Interviewer: How does a nanobody grip a surface that mixes exposed loop backbone, prolines and aromatic rings with charged helices? That is the problem posed by this transketolase C-terminal domain-containing protein.

The target is: MADNTCHFGLNHFFADNGLMDAETTTLYFPADGEQMKAVVKRIFFDKGLRFIFSIRSPVPYILKDGSSDQLLYGEGYEFIPGKEEVLRRGSAGYVVSYGDMVFRSLDAVERLRKGGLDVGLINKPTLNIVDEETIKLYGSSPFVVVVESIAQKTGLGSRLGSQLLERNLTPKYKCIGAIREGSSGLYEQINAQGLSVDGIIKAVKSVA

The starting nanobody is: EVQLVESGGGLVQAGGSLRLSCVASGIYYLIHPRAWYRQPPGNERDWVATIHFGKTDYADSVKGRFTVSRDNAKNTLYLQMNSLEPEDTATYYCWDYFYDIWGQGTLVTVSS

This is the structural model for those sequences.
Amino acid sequence: MADNTCHFGLNHFFADNGLMDAETTTLYFPADGEQMKAVVKRIFFDKGLRFIFSIRSPVPYILKDGSSDQLLYGEGYEFIPGKEEVLRRGSAGYVVSYGDMVFRSLDAVERLRKGGLDVGLINKPTLNIVDEETIKLYGSSPFVVVVESIAQKTGLGSRLGSQLLERNLTPKYKCIGAIREGSSGLYEQINAQGLSVDGIIKAVKSVA
Amino acid sequence: EVQLVESGGGLVQAGGSLRLSCVASGIYYLIHPRAWYRQPPGNERDWVATIHFGKTDYADSVKGRFTVSRDNAKNTLYLQMNSLEPEDTATYYCWDYFYDIWGQGTLVTVSS
């Protein structure tokens, strides 16, 4: 009885030669329900075409680093359009993710850190705007792994690599995303296409 | 690894109360949806209650008698069962939605 997404792997946000330019269109991918509230509150009366993406399945709520009960995107959090958020700092490299892949990436990153790999994590909730300060942070690290649940060929990973190179930032670079269209079962497709927590760990280790 | 361990089951008279606990290990950075299920002897597993960050939902057969709650600091899920009836006799299981894992269960027997 899974309530499925009908189009796993069908979103192609960077396929149209820049029609998704930030001047007229902005893409928002809240990582959990609290960030969703903050995004909606912040952008509701903004001008322009604004897309806010969510999935129908519940997602976990993200805790503040070092806390067992304080929500990262809870009371006191203010969403800033265009800003990327450093969830974990790391000297080994960074995972960059958004939307429904942030919680899986956080789990993967924490397991890697416990295993001795000091990898960081970036949440990029405004997909089509570059945060110049934060891209310099992770772009100067030894590696960047983009993790996403939309089409890999035309997702963030297809754009961020050129954005890094244009800034003379040359980390080892890998992206994982949906590699084929799928039917039924969001979580079945996540597992089948290598986007599980273990899949993320494997991708990071391949460039570390 | 992620594990769930239930406790608090036992023998209780009809009309009595029990509190079940489910301790999760290996999950520190996220608040997951969690649920209680039960399996009466010789029957299939039935949904009892769900909690996702303070929002709760209950099967009709237990509304008003059972309360699910969560202590995030202890990573522990609770099921307070009041006004127990013999029909509540079952093995009670804790379930984590995202890892799709179950505890081994704790037996509750309600006698007249």
């Amino acid at each position: 009885m899974a309530d499925n997404t009908c189009h796993f792997g069908l979103n192609h946000f960077f396929a149209d030669n820049g029609l998704m330019d930030a001047e007229t269109t902005t893409l928002y991918f809240p990582a959990d329900g609290e960030q969703m509230k903050a995004v909606v509150k912040r952008i509701f009366f903004d001008k322009g075409l604004r897309f806010i993406f969510s999935i129908r399945s519940p997602v976990p709520y993200i805790l503040k680093d070092g806390s067992s009960d304080q929500l990262l995107y809870g009371e006191g959090y203010e969403f800033i359009p265009g800003k990327e958020e450093v969830l974990r700092r790391g000297s080994a490299g960074y995972v960059v993710s958004y939307g429904d892949m942030v919680f899986r990436s956080l789990d993967a990153v924490e397991r890697l850190r416990k295993g001795g790999l000091d990898v960081g994590l970036i949440n990029k909730p405004t997909l089509n705007i570059v945060d110049e300060e934060t891209i310099k942070l992770y772009g100067s690290s030894p590696f960047v792994v983009v993790v996403e649940s939309i089409a890999q060929k035309t997702g963030l990973g297809s754009r961020l690599g050129s954005q890094l190179l244009e800034r003379n930032l040359t980390p080892k670079y890998k992206c994982i995303g949906a590699i084929r269209e799928g039917s039924s079962g969001l979580y079945e497709q996540i597992n089948a296409q290598g986007l599980s927590v273990d899949g993320i760990i494997k991708a990071v280790k391949s460039v570390a | 690894e992620v594990q769930l361990v239930e406790s608090g089951g036992g023998l209780v008279q009809a009309g009595g109360s029990l509190r079940l606990s489910c301790v999760a290990s290996g999950i520190y950075y996220l608040i997951h949806p969690r649920a209680w299920y039960r399996q009466p002897p010789g029957n299939e597993r039935d949904w009892v209650a769900t909690i996702h960050f303070g929002k709760t939902d209950y099967a009709d057969s237990v509304k008003g008698r059972f309360t699910v709650s969560r202590d995030n600091a202890k990573n522990t899920l609770y099921l307070q069962m009041n006004s127990l009836e013999p029909e509540d006799t079952a093995t009670y299981y804790c379930w984590d939605y995202f890892y799709d894992i179950w505890g081994q269960g704790t037996l509750v027997t309600v006698s007249s």

Designer: It has to cover greasy patches without burying polar groups unpartnered. The structures here are computed, and each change's effect is inferred from how a prediction rates the interface, not measured. Numbering runs sequentially along each chain, with no antibody scheme. Each variant is compared with the reference, the best design so far.

Interviewer: What does L30K do, in the binder's CDR1 loop?

Designer: Predicted binding is weaker. L30 rests against the target's P60, I62 and F103, whereas the lysine variant has no reliable placement. A charge probably suits that nonpolar patch poorly.

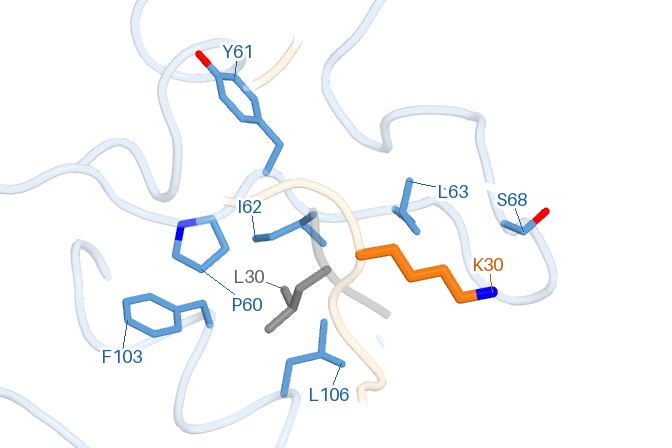
L30K laid onto the reference pose near target P60, I62 and F103, with the old side chain gray, the new one orange and target residues blue. Only one of the repeated predictions is pictured each time, with dashes for its possible hydrogen bonds; the text follows the consensus of the predictions, so the two can differ.

Interviewer: And the uncharged L30Q?

Designer: It is also inferior by the score, and its position on the target is uncertain. Glutamine's amide needs hydrogen-bond partners, which those same nonpolar side chains cannot supply.

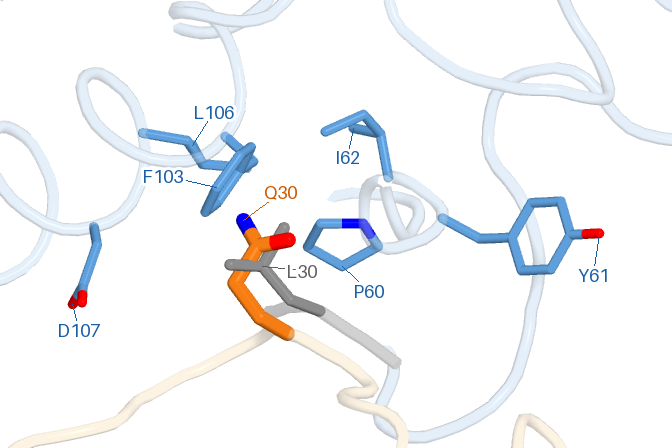
L30Q beside target P60, I62 and F103.

Interviewer: What about H52F, in CDR2?

Designer: Predicted binding is about the same. Histidine hydrogen-bonds to the backbone of target V59 and leans on Y61. Phenylalanine gives up the bond but touches target P58, P60 and Y61, plausibly an even trade. The reference stays.

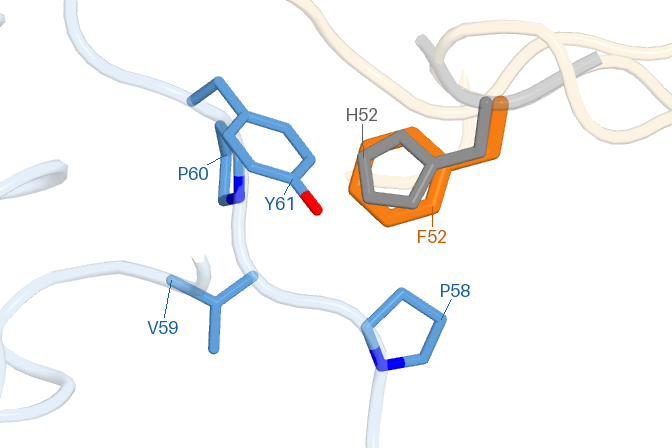
H52F with target P58, V59, P60 and Y61.

Interviewer: Suppose I31L in CDR1 comes with H52E?

Designer: The score hardly moves. Leucine keeps isoleucine's backbone-to-backbone hydrogen bond with target Y61 and its contact with L63, while glutamate finds no steady partner. Elsewhere, binder N72 and F98 gain hydrogen bonds to target S68 and Y187, but Y97 and F98 lose some packing. Neither change is kept.

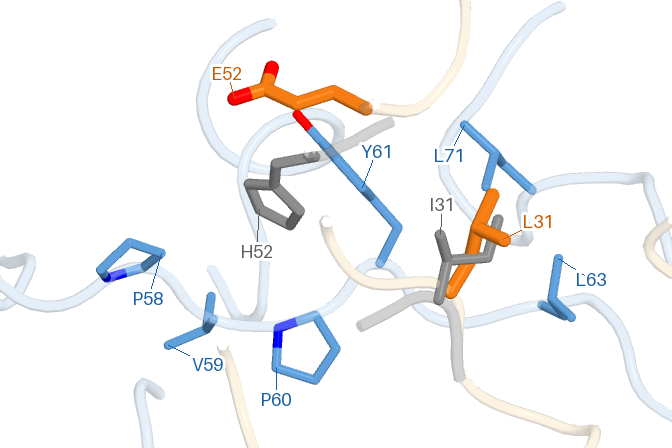
I31L and H52E near target V59, Y61 and L63.

Interviewer: How do Y29N and I31W fare, both in CDR1?

Designer: The pair has weaker predicted binding. In the reference, binder Y29 pairs its backbone with target L63 and lays its ring on L106 and E110. The variant loses that ring and adds bulk at 31. No dependable pose emerges, and either change could be responsible.

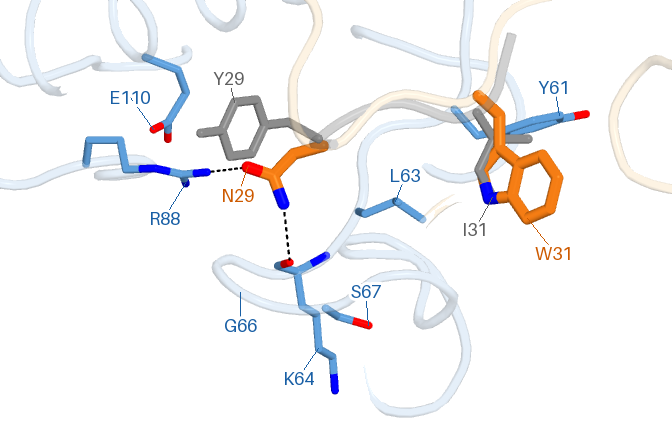
Y29N and I31W near target Y61, L63 and E110.

Interviewer: And Y29V with Y97L, in CDR3?

Designer: Inferior by the score, with no convincing pose. Binder Y97 normally meets target P58 and Y187, so two contacting rings become smaller aliphatic groups. Lost packing is a possible cause, but I cannot apportion it.

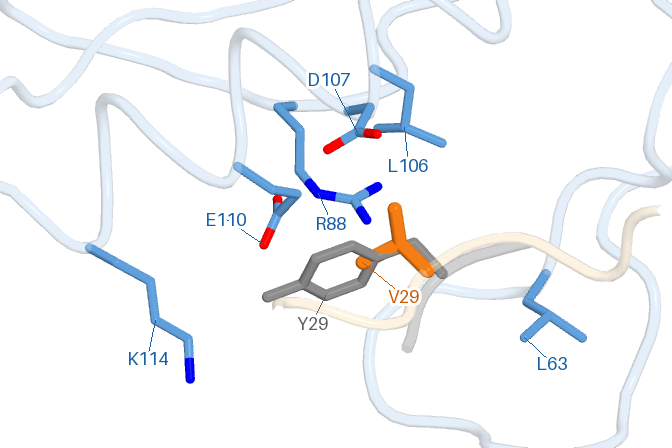
Y29V beside target L63, L106 and E110.

Interviewer: What happens with Y29D, I31P and, in CDR2, F53W?

Designer: Predicted binding comes out weaker, and the arrangement is unresolved. Proline lacks the backbone NH that position 31 may need for pairing with target Y61. But aspartate also brings charge near target E110, and tryptophan enlarges a ring that sits on target Y61 and L71.

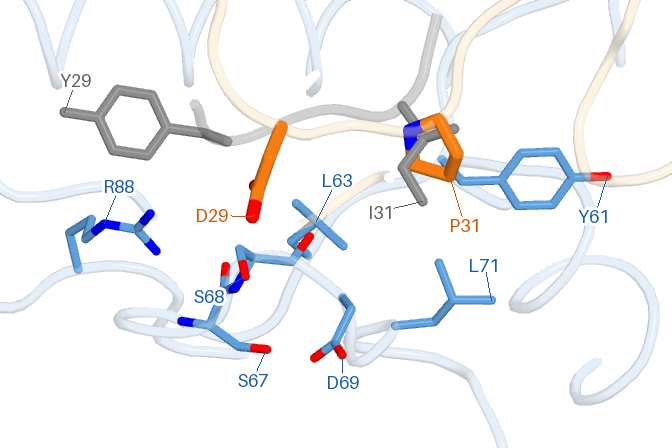
Y29D and I31P laid onto the reference pose near target Y61, L63 and L71.

Interviewer: Take three CDR1 neighbours: Y28D, Y29W and L30D.

Designer: That variant is inferior by the score and cannot be placed with confidence. Binder Y28 only grazes target L63 and S67. I suspect the aspartate at 30, facing the nonpolar patch, though nothing isolates it.

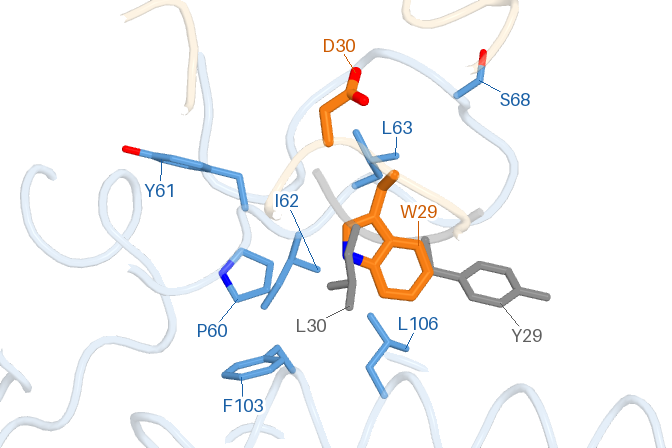
Y29W and L30D laid onto the reference pose near target P60, I62, F103 and L106.

Interviewer: What does I31W do alone?

Designer: It makes predicted binding weaker, again without a trustworthy pose. Isoleucine and leucine both fit against target L63, so the large indole may disturb the backbone pairing with target Y61. This change could suffice to explain the result with Y29N.

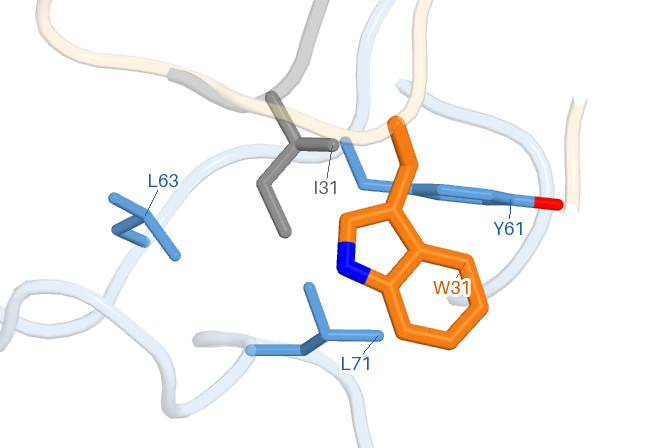
I31W among target Y61, L63 and L71.

Interviewer: And Y28G alone?

Designer: It is level with the reference by the score. Glycine, like tyrosine, just brushes target L63 and S67, so the ring seems to add little in this pose. The starting design remains the reference.

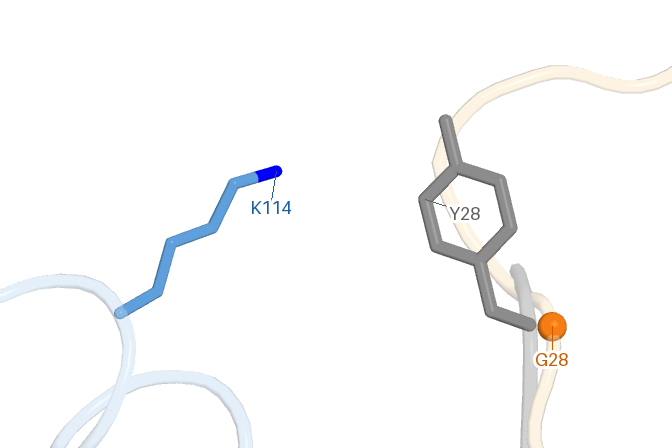
Y28G with target K114.

Interviewer: What about L30G?

Designer: Predicted binding is much stronger, and this becomes the reference. Leucine's packing gives way to light contact along target P60 to L63 and with F103. Binder Y29 and H32 now both reach target F103, and Y29 hydrogen-bonds to K114, although binder Y97 and F98 lose some packing. I infer that glycine's small size and flexibility let CDR1 settle differently. Lysine and glutamine offer no such room and add polarity.

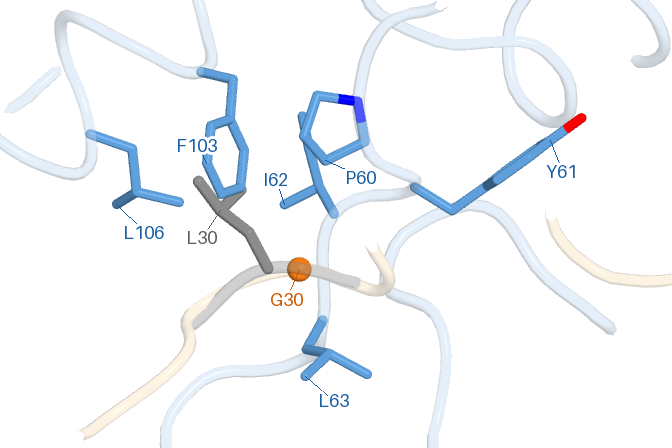
L30G beside target P60, Y61, I62, L63 and F103.

Interviewer: On that background, what do Y29P and H32M do in CDR1?

Designer: Together they are superior by the score, and both carry forward. Proline gives up tyrosine's hydrogen bonds and packing, only skimming target L63 and F103. Methionine keeps histidine's contacts with target P60 and F103, using a more nonpolar side chain. Meanwhile, binder Y28 meets target F103 and hydrogen-bonds to R88, and the backbone of binder G26 bonds to target R111. Y28 appears to take over from Y29, but neither change can be credited separately.

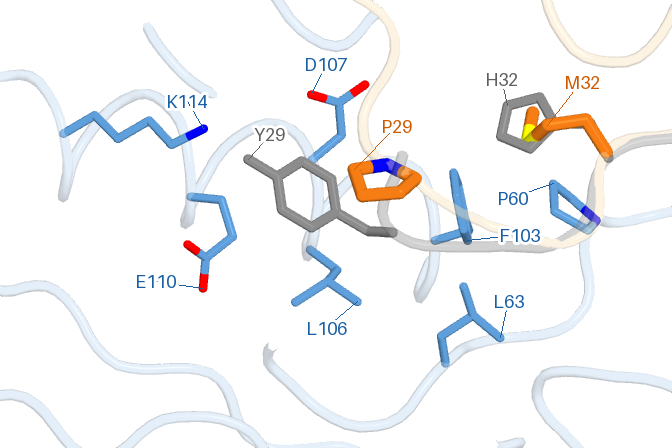
Y29P and H32M near target P60, L63 and F103.

Interviewer: How about G26A in CDR1, with F98M and Y99R in CDR3?

Designer: Predicted binding is far weaker, with no credible pose. In the reference, binder F98 lies against target V59, P60, F103 and R104, and bonds to R104 through its backbone. Binder Y99 touches target F103 and V197 and hydrogen-bonds to D107. Removing both rings probably costs a lot, though alanine might also disturb the bond to target R111.

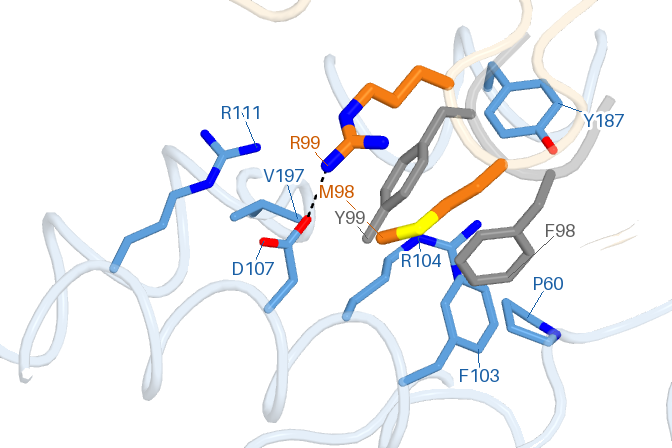
F98M and Y99R near target P60, F103, R104, D107 and V197.

Interviewer: And H52Y with Y97R?

Designer: By the score it is far inferior, and its placement is unreliable. In the reference, binder H52 contacts target P58 and Y61, while binder Y97 touches P58 and makes a backbone hydrogen bond to target Y187. Those contacts don't tell us which change matters.

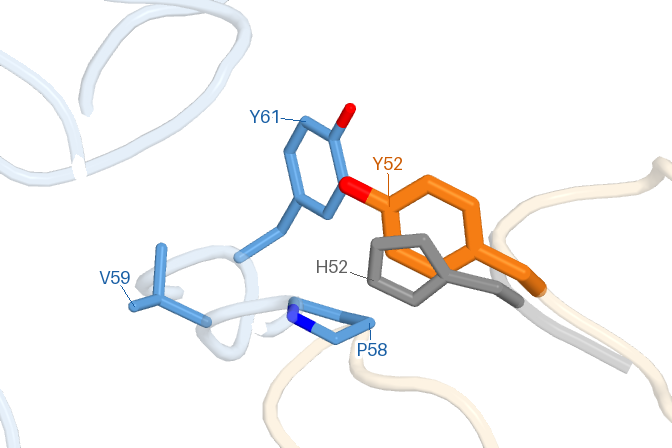
H52Y laid onto the reference pose beside target P58, V59 and Y61.

Interviewer: What about H52Y and Y97R with G54K, in CDR2?

Designer: Predicted binding is stronger than the reference's, and all three are kept. Binder Y52 sits against target P58, V59 and Y61 and hydrogen-bonds to V59's backbone, combining ring packing with a polar contact. Binder R97 still touches target P58 but loses the Y187 bond, and binder F53 gains contact with target E34. Only G54K separates this from the previous variant, so it makes the difference in this combination. Yet neither glycine nor lysine there touches the target steadily, so the contacts leave the reversal unexplained.

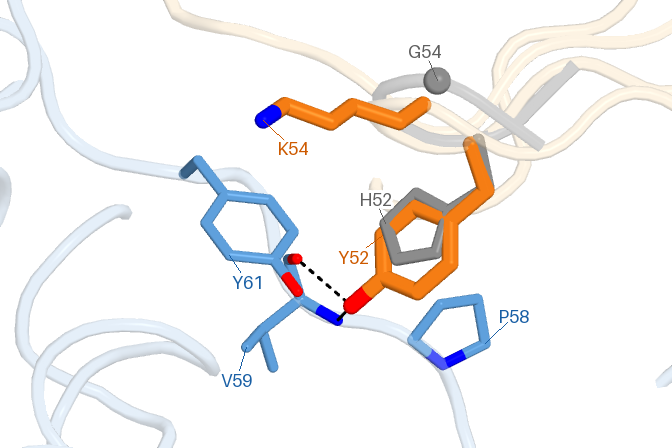
H52Y and G54K near target P58, V59 and Y61.

Interviewer: Which design is best overall?

Designer: That one, carrying Y29P, L30G, H32M, H52Y, G54K and Y97R. Its modelled interface is confident, and its predicted binding is far stronger than at the start.

Its sequence is: EVQLVESGGGLVQAGGSLRLSCVASGIYPGIMPRAWYRQPPGNERDWVATIYFKKTDYADSVKGRFTVSRDNAKNTLYLQMNSLEPEDTATYYCWDRFYDIWGQGTLVTVSS

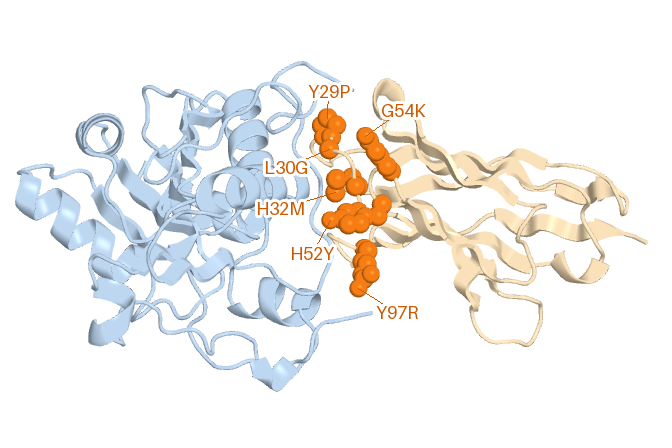
The final complex, with the target pale blue, the binder pale orange and side chains that differ from the start as orange spheres.

Interviewer: So what does this target want from a binder?

Designer: The predictions favor gripping both its P58 to L63 loop and the helix bearing F103. Along the loop, that means isoleucine or leucine at binder 31, pairing backbones with target Y61, nonpolar M32 and P33 over target P60, and aromatic rings at binder 52 and 53.

On the helix, they favor binder F98 and Y99 around target F103, with Y99 bonding to D107. Binder Y28, dispensable at first, ends up bonding to target R88 and covering F103, L106, D107 and E110, while binder G26 reaches target R111. Glycine is preferred at binder 30.

They disfavor long polar or charged side chains at binder 30 and tryptophan at 31. Less certainly, they argue against proline at 31 and against removing the rings at 98 and 99. Tyrosine at 52 with arginine at 97 is favored only alongside lysine at 54, so those three are best treated as a set.